# Mutating an antibody Fv against ribosomal protein bS6

The target is small ribosomal subunit protein bS6 from Treponema denticola: MRNYELMTVFPVEEDLYKPGIDALHSILADFGVQIKSEEPFGDRDLAYEIKKKTKGRYVLFNIEADPAKMIELDKRFKLITQMLTYLFVRLED

The starting antibody Fv is: VH: QVQLVQSGAEVKKPGASVKVSCKAFGYNSDYDVMHWVRQAPGQGLEWVGWIFQFYKLTNYAQKFQGRVTMTRDTSISTAYMELSRLRSDDTAVYYCARHRTDDPEDVIWGQGTMVTVSS VL: DIQMTQSPSSVSASVGDRVTIACRASESIGTKLNWYQQRPGKAPQLLIYAASNLRSGVPSRFSGSGSGTDFTLTINSLQPEDFATYYCQQRYTPNVTFGGGTKLEIK

Predicted complex (target, then binder):
Amino acid sequence: MRNYELMTVFPVEEDLYKPGIDALHSILADFGVQIKSEEPFGDRDLAYEIKKKTKGRYVLFNIEADPAKMIELDKRFKLITQMLTYLFVRLED
Amino acid sequence: QVQLVQSGAEVKKPGASVKVSCKAFGYNSDYDVMHWVRQAPGQGLEWVGWIFQFYKLTNYAQKFQGRVTMTRDTSISTAYMELSRLRSDDTAVYYCARHRTDDPEDVIWGQGTMVTVSS
Amino acid sequence: DIQMTQSPSSVSASVGDRVTIACRASESIGTKLNWYQQRPGKAPQLLIYAASNLRSGVPSRFSGSGSGTDFTLTINSLQPEDFATYYCQQRYTPNVTFGGGTKLEIK
């Protein structure tokens, strides 16, 4: 298990945000990912359009995950239609 | 040991600007969130905003929106808060405080910088 | 913004007393509440994070409880060094807010 920072960006519309973040939580649970923290970083203008949106809702996760599962986890994240983008950052210990 | 050291006291006239610095020692990362919090004499704590340099994100309290700018120069481990169009009710001690998002108990405060705004 | 209301605004107590300080949020914040101690002339210091977790090095006479909107800080067997002002802080929203503070005075 390794520590990662996961920055996620969702649509600001509640009827899109809630399904998106729920899908994210479900996938994390399926892969046995431990969520250490989940922090809101606010609604912001995007530097460029993503999935026809100009604004995004930023949520930062600190997680513990099996590095061997990260490639498959990434493939699952790409299928979340309600999530605009995301970034995993492995933190030094 | 991580330590935050702030710039010295400032005396300013109304309408001027002030830029307070906060230098980190014993730790150099742009993955931290740097908060700025002020305290007017005899008053409580008031959050001004934060900067998360790695993601180039800032967030300011609404009363300071348009007057405050937070920046960070990671090459010298220094965060800055600039407050413009100063008023007498901006007289306060200004603190920087570092918070790690992956360790909720790891909160470190600077010593504070007194900013006095008077005619 | 979420408003944080502390009560009382001040309290006088003797060494050895039990003191309880309340903090109420204007809407539910789950357990995303911190408690800070500030001694005169000093920067604040974190005592309790996530409503009930003691920061490493904080004496066990301090405790926190609550969730949702109602939170308490309790100091058992008050010591002279506990003379300070105490602030709650919510971290549930991106805009952080503090309570108004509670000044603890030793009789």
């Amino acid at each position: 298990m390794r520590n990662y920072e996961l920055m996620t960006v969702f649509p600001v519309e509640e009827d899109l945000y809630k399904p998106g973040i729920d899908a994210l939580h479900s996938i994390l649970a399926d892969f046995g990912v431990q969520i250490k923290s989940e922090e809101p970083f606010g609604d912001r203008d995007l530097a460029y359009e993503i999935k026809k949106k100009t604004k995004g809702r930023y949520v930062l996760f600190n997680i513990e995950a099996d590095p061997a599962k990260m490639i498959e986890l990434d493939k699952r994240f790409k299928l979340i239609t309600q999530m605009l983008t995301y970034l995993f950052v492995r933190l030094e210990d | 040991q991580v330590q935050l050291v702030q710039s010295g006291a400032e005396v300013k006239k109304p309408g001027a600007s002030v830029k307070v610095s906060c230098k980190a020692f014993g730790y150099n990362s742009d993955y931290d969130v740097m908060h700025w919090v002020r305290q007017a004499p005899g008053q409580g704590l008031e959050w001004v905003g934060w900067i998360f340099q790695f993601y180039k994100l800032t967030n300011y309290a609404q009363k300071f929106q348009g007057r405050v700018t937070m920046t960070r120069d990671t090459s010298i481990s220094t965060a800055y808060m600039e407050l413009s169009r100063l008023r007498s009710d901006d007289t306060a001690v200004y603190y920087c405080a570092r918070h790690r998002t992956d360790d909720p108990e790891d909160v470190i405060w600077g010593q504070g910088t007194m900013v006095t705004v008077s005619s | 913004d979420i408003q944080m209301t502390q009560s009382p605004s001040s309290v006088s107590a003797s060494v050895g007393d039990r003191v309880t300080i309340a903090c109420r949020a204007s809407e539910s914040i789950g357990t995303k509440l911190n408690w800070y101690q500030q001694r005169p002339g000093k920067a604040p210091q974190l005592l309790i994070y996530a409503a009930s977790n003691l920061r490493s090095g904080v004496p066990s006479r301090f405790s926190g409880s609550g969730s949702g909107t109602d939170f308490t800080l309790t100091i058992n067997s008050l010591q002279p060094e506990d003379f300070a002002t105490y602030y709650c802080q919510q971290r549930y929203t991106p805009n952080v807010t503090f309570g108004g503070g509670t000044k603890l005075e030793i009789k």

The site lies mostly on the target's β-strands, where hydrophobic M7, F41, L60 and V89 mix with acidic E5 and E39 and polar N62. L91 sits in a loop.

HC and LC mark the antibody's heavy and light chains, each numbered sequentially; residues without a chain label belong to the target. All structures and binding effects here come from computation, not measurement. Each mutant is made from, and compared with, the working design, meaning the best so far.

## 1. HC Y31H

Problem: HC Y31, in CDR-H1, rests against V89. What does HC Y31H do?

Solution: Predicted affinity is much higher, and this mutant becomes the working design. Histidine keeps the V89 contact and adds a hydrogen bond to E5. Its compact ring probably places a donor near the carboxylate while still offering a flat face for packing.

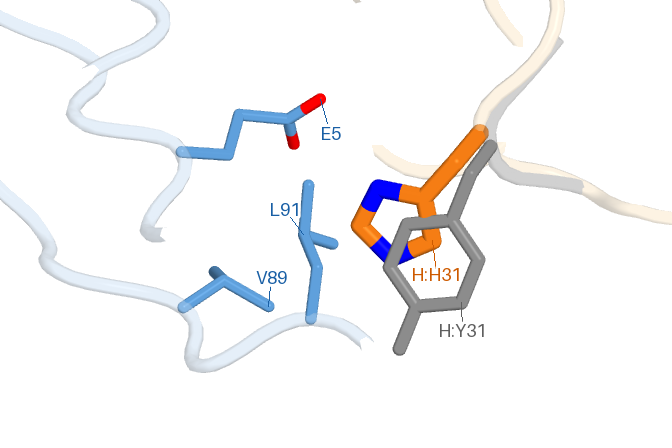
HC Y31H near E5, V89 and L91, with the old side chain gray, the new one orange and target residues blue. Only one of the repeated predictions is pictured each time, with dashes for its possible hydrogen bonds; only those that persist from model to model count as bonds in the text.

## 2. HC T101D

Problem: How does HC T101D, which adds a negative charge to CDR-H3, affect binding?

Solution: Predicted binding is much weaker. Threonine lies against L60, hydrogen-bonds to N62 and makes backbone hydrogen bonds with S37 and N62. Aspartate retains only the L60 contact and the backbone bond with N62, and nearby E5 and E39 may repel it.

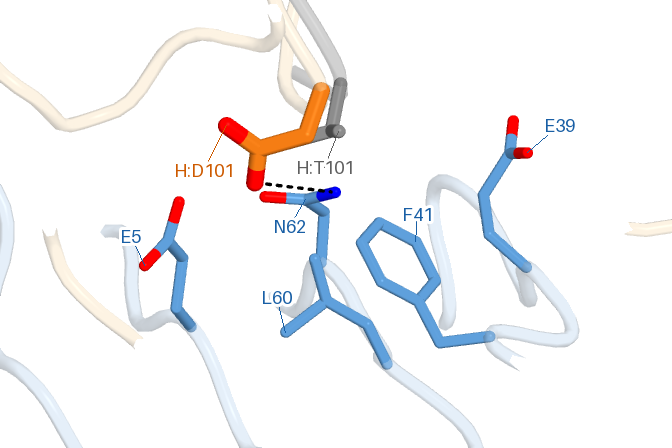
HC T101D among E5, E39, L60 and N62.

## 3. HC H31N

Problem: Asparagine can also donate hydrogen bonds. What follows from HC H31N?

Solution: The mutation is predicted to destabilize the complex. The E5 hydrogen bond and V89 packing both disappear, with no lasting contact in their place. Asparagine may be too small to span the two residues.

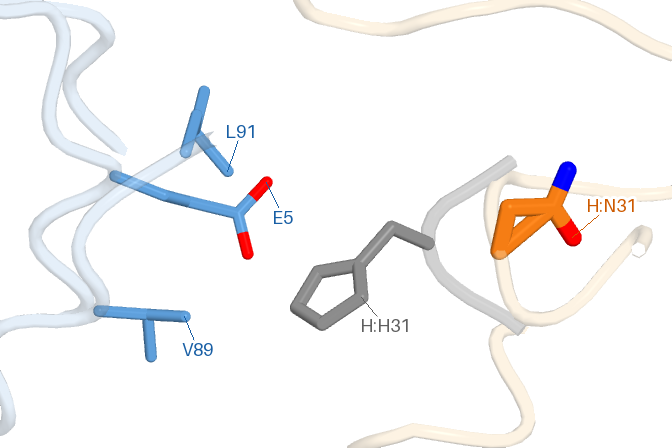
HC H31N with E5, V89 and L91.

## 4. HC R100N

Problem: HC R100, in CDR-H3, makes no consistent target contact. What is the effect of HC R100N?

Solution: Predicted affinity is lower. Asparagine does not engage the target either, and HC D102 even gains a salt bridge to K36, so the contacts do not explain the loss.

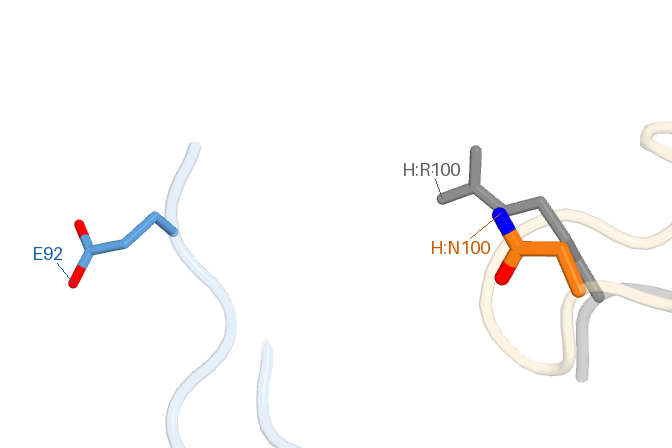
HC R100N shown with target E92.

## 5. LC P94N

Problem: LC P94, in CDR-L3, nestles against P40, F41 and G42. How does LC P94N fare?

Solution: It gives weaker predicted binding. Asparagine hydrogen-bonds to the P40 backbone but packs only against F41, while LC K32 loses its hydrogen bond to the E38 backbone. The new bond apparently cannot repay those losses.

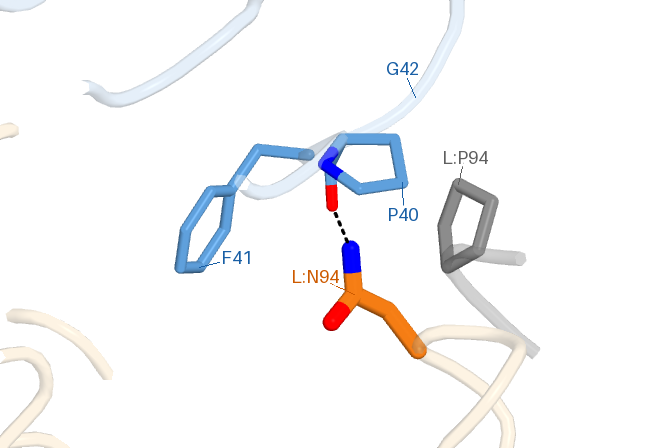
LC P94N beside P40, F41 and G42.

## 6. HC D102Y

Problem: HC D102Y swaps an acid for an aromatic ring in CDR-H3. What happens?

Solution: The swap is predicted to stabilize the complex and joins the working design. Aspartate touches N62, whereas tyrosine lies against L91. The larger ring plausibly suits the leucine's nonpolar surface.

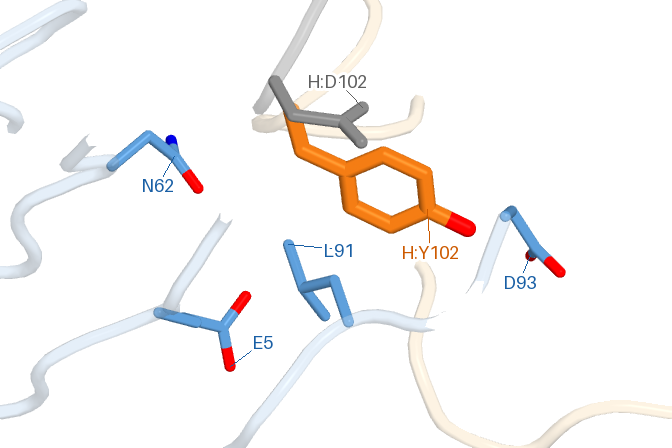
HC D102Y near E5, N62, L91 and D93.

## 7. HC H99R + LC P94D

Problem: What comes of HC H99R + LC P94D, which changes CDR-H3 and CDR-L3 together?

Solution: Predicted affinity is higher, and both mutations are carried forward. Where histidine has no stable contact, HC R99 forms a salt bridge to E39, and LC R91 gains one too. LC D94 keeps proline's contact with F41 but not with P40 or G42. Packing of HC Y55 against L60 and HC T101 against E39 is also lost. Charge pairing at E39 may outweigh these losses, but neither mutation is tested alone.

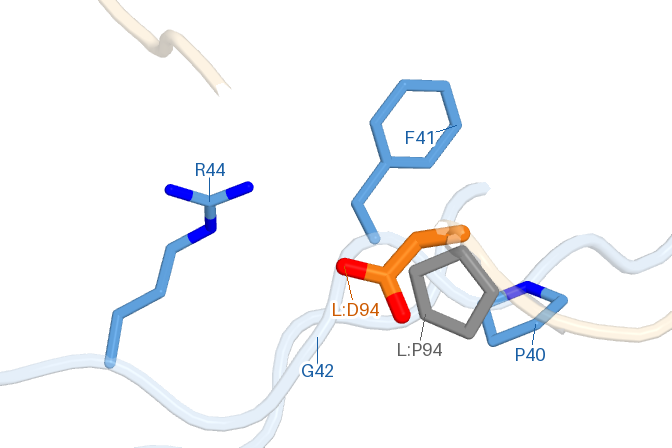
LC P94D with P40, F41, G42 and R44.

## 8. HC Y102M + LC D94Q

Problem: HC Y102M + LC D94Q installs two flexible, neutral side chains. How does the complex respond?

Solution: Binding is predicted to be weaker. Methionine keeps tyrosine's N62 contact but loses L91, and glutamine gives up F41 and only grazes P40 and G42. HC Y55 regains L60. Reduced packing at either mutated position could be responsible.

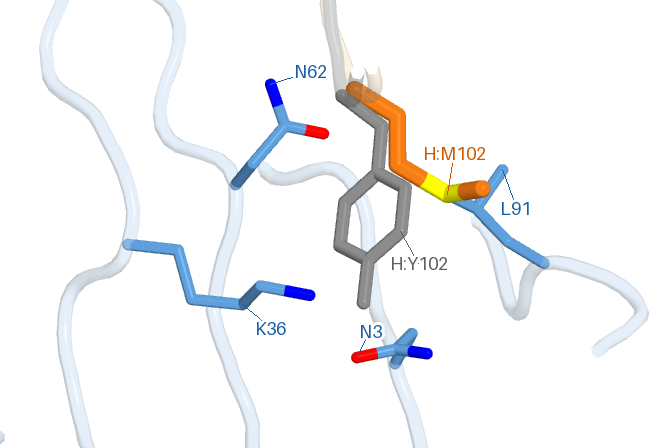
HC Y102M near N3, K36, N62 and L91.

## 9. HC H31W + HC Y102T

Problem: One side chain grows and another shrinks in HC H31W + HC Y102T. What is the net effect?

Solution: The pair is predicted to destabilize the complex greatly. Tryptophan still meets V89 but lacks histidine's packing and hydrogen bond with E5, while threonine scarcely reaches N62 and L91. The hydrogen bonds from HC T101 to N62 and LC K32 to E38 also go, although HC Y55 regains L60. Losing E5 echoes mutant 3, but the two mutations' effects cannot be separated.

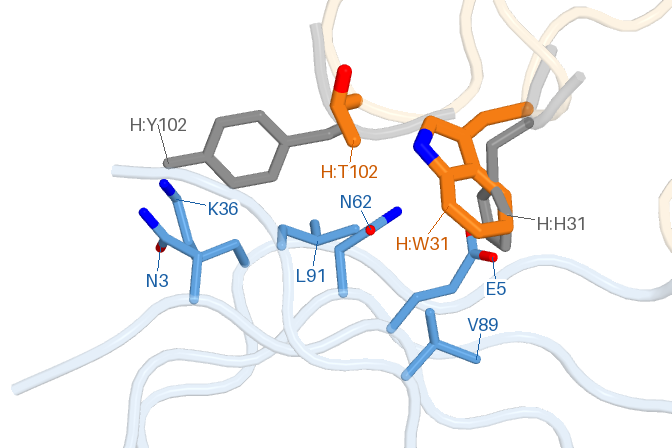
HC H31W + HC Y102T with E5, N62, V89 and L91.

## 10. HC Y102D

Problem: What does HC Y102D do, now that the working design includes HC R99 and LC D94?

Solution: Predicted affinity is about the same, and tyrosine stays. Aspartate contacts L91 but not N62. HC Y55 gains L60 as HC F52 loses it, and HC T101 loses a hydrogen bond to N62. Set beside mutant 6, this suggests that tyrosine's advantage depends on the surrounding sequence.

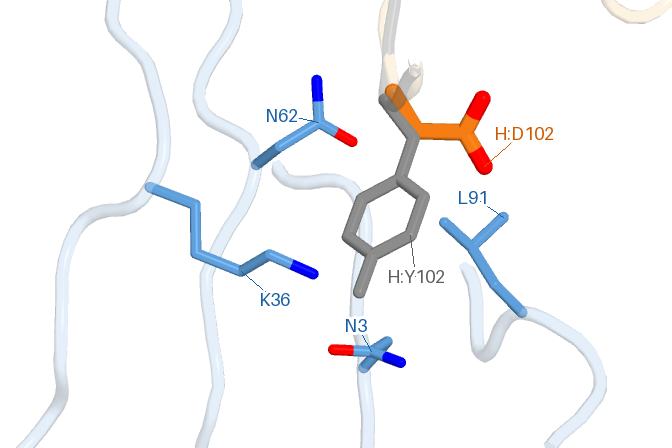
HC Y102D alongside N3, K36, N62 and L91.

## 11. HC F52W + HC Y102M

Problem: HC F52, in CDR-H2, sits against F41 and L60. How does HC F52W + HC Y102M compare?

Solution: Predicted binding is far weaker. Both positions keep their partners, with tryptophan adding E5 and methionine adding N3 and K36. However, E5 loses its packing with HC H31 and its hydrogen bond with HC T101. The bulky indole may disturb the arrangement around E5, though methionine could share the blame.

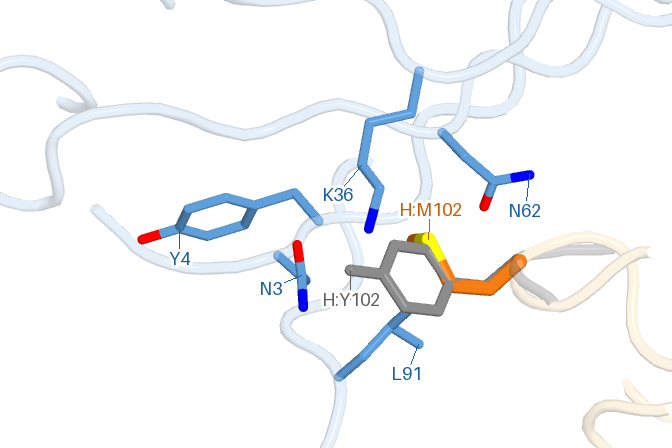
HC Y102M with N3, Y4, K36, N62 and L91.

## 12. LC Y92F

Problem: LC Y92F removes a hydroxyl from CDR-L3. What results?

Solution: Predicted binding is essentially unchanged, so the working design keeps tyrosine. Either ring merely brushes P40, suggesting that the hydroxyl contributes little.

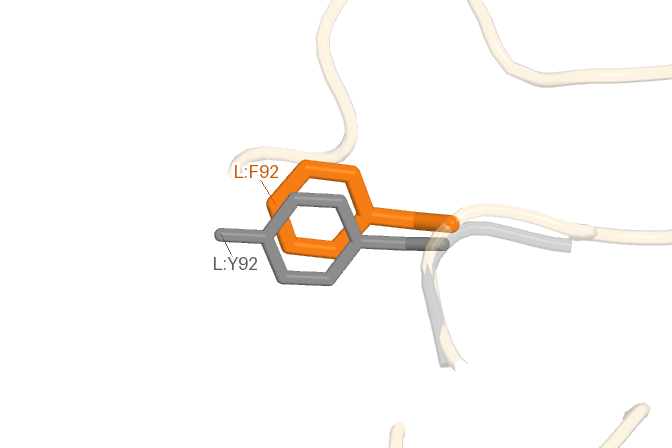
LC Y92F, with no target residue close enough to be drawn.

## 13. HC T101H

Problem: How does a polar ring perform in place of threonine in HC T101H?

Solution: The mutant has much lower predicted affinity. Histidine contacts E5, E39, L60 and N62 and hydrogen-bonds to E39, and HC Y55 regains L60. Yet threonine's hydrogen bonds to E5 and N62 vanish, including the backbone one. Together with mutant 2, this points to a spot suited to a small, neutral side chain bearing a hydroxyl.

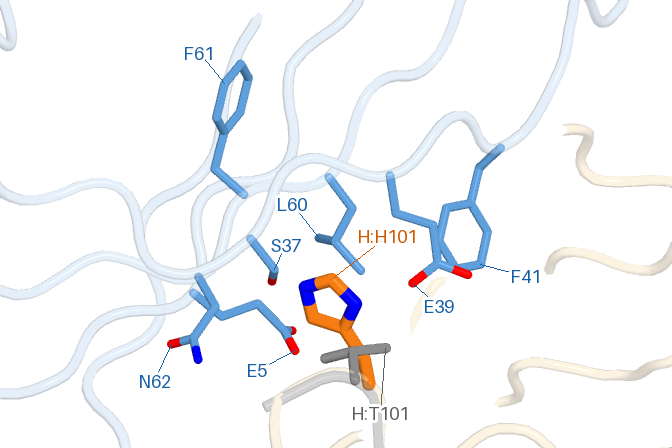
HC T101H among E5, E39, L60 and N62.

## 14. HC V33Y

Problem: HC V33, in CDR-H1, touches F41. What happens when HC V33Y offers it an aromatic partner?

Solution: The change is predicted to destabilize the complex severely. Tyrosine still contacts only F41, while its neighbors rearrange. HC T101 loses its E5 hydrogen bond and L60 packing, and HC L57 loses Y58. Contacts gained by HC H31 with L91, HC Y55 with L60 and HC T101 with S37 do not compensate. The ring probably crowds a space that fits valine.

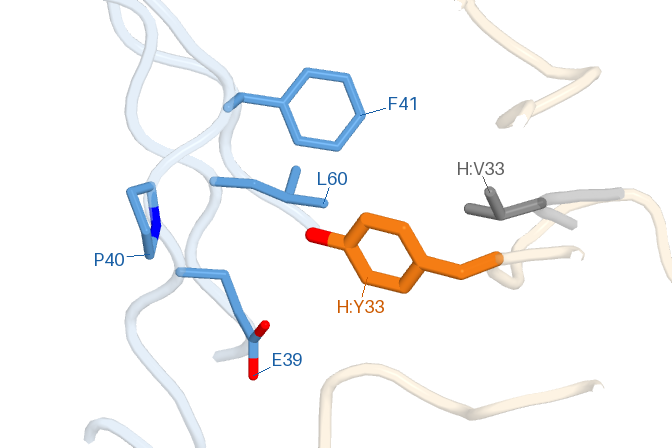
HC V33Y near E39, P40, F41 and L60.

## 15. HC F52K + HC T101H

Problem: HC F52K + HC T101H combines a positive charge in CDR-H2 with histidine in CDR-H3. What is the outcome?

Solution: Predicted affinity is far lower. Lysine keeps the F41 and L60 contacts and forms a salt bridge to E5, but histidine loses threonine's hydrogen bonds and only skims the surface. The antibody shifts on the target, HC L57 loses Y58, and HC Y102 loses L91. Since HC T101H is already costly alone, lysine's own effect is unclear.

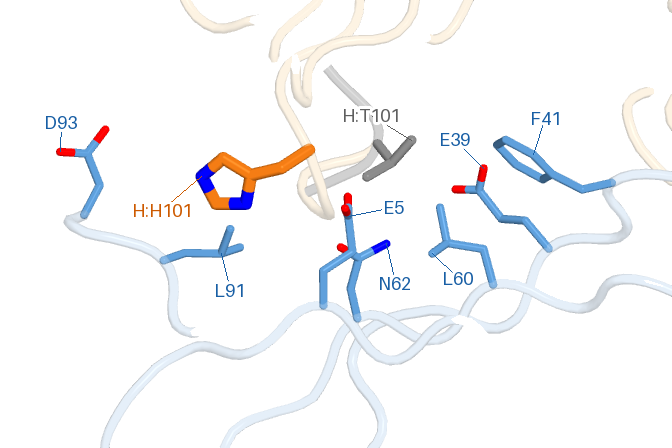
HC T101H with E5, E39, N62 and L91.

## The resulting design

The best design overall is mutant 7, which carries HC Y31H + HC H99R + HC D102Y + LC P94D: VH: QVQLVQSGAEVKKPGASVKVSCKAFGYNSDHDVMHWVRQAPGQGLEWVGWIFQFYKLTNYAQKFQGRVTMTRDTSISTAYMELSRLRSDDTAVYYCARRRTYDPEDVIWGQGTMVTVSS VL: DIQMTQSPSSVSASVGDRVTIACRASESIGTKLNWYQQRPGKAPQLLIYAASNLRSGVPSRFSGSGSGTDFTLTINSLQPEDFATYYCQQRYTDNVTFGGGTKLEIK

Its predicted binding is much stronger than the starting antibody's, and its interface is modelled with confidence.

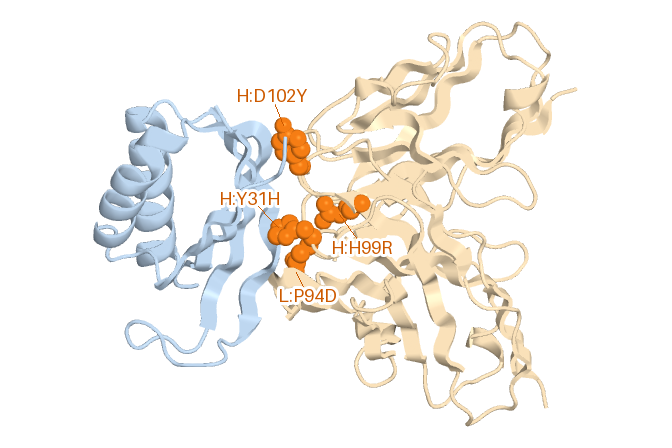
The whole final complex, with the target pale blue, the antibody pale orange and side chains that differ from the start as orange spheres.

## What this target wants from a binder

The predictions favor hydrophobic packing combined with well-placed polar partners. HC V33, HC W50 and HC F52 cover F41, with HC F52 also reaching L60. HC F54 meets V89, HC Y55 meets M7, and HC L57 lies against R44 and Y58.

At E5 they favor hydrogen bonds from HC H31, HC Y55 and HC T101. The clearest preferences are a compact, hydrogen-bonding ring at HC 31 and a small hydroxyl side chain at HC 101, which also engages N62. E39 pairs with arginines at HC 99 and LC 91, although HC R99 is tested only alongside LC D94. HC 102 accepts tyrosine or aspartate in the final background, and HC 100 does better with arginine than asparagine.

The predictions argue against aspartate or histidine at HC 101, a bulky ring at HC 33, and asparagine at HC 31 or LC 94. More broadly, they disfavor new contacts that come at the cost of the hydrogen bonds to E5.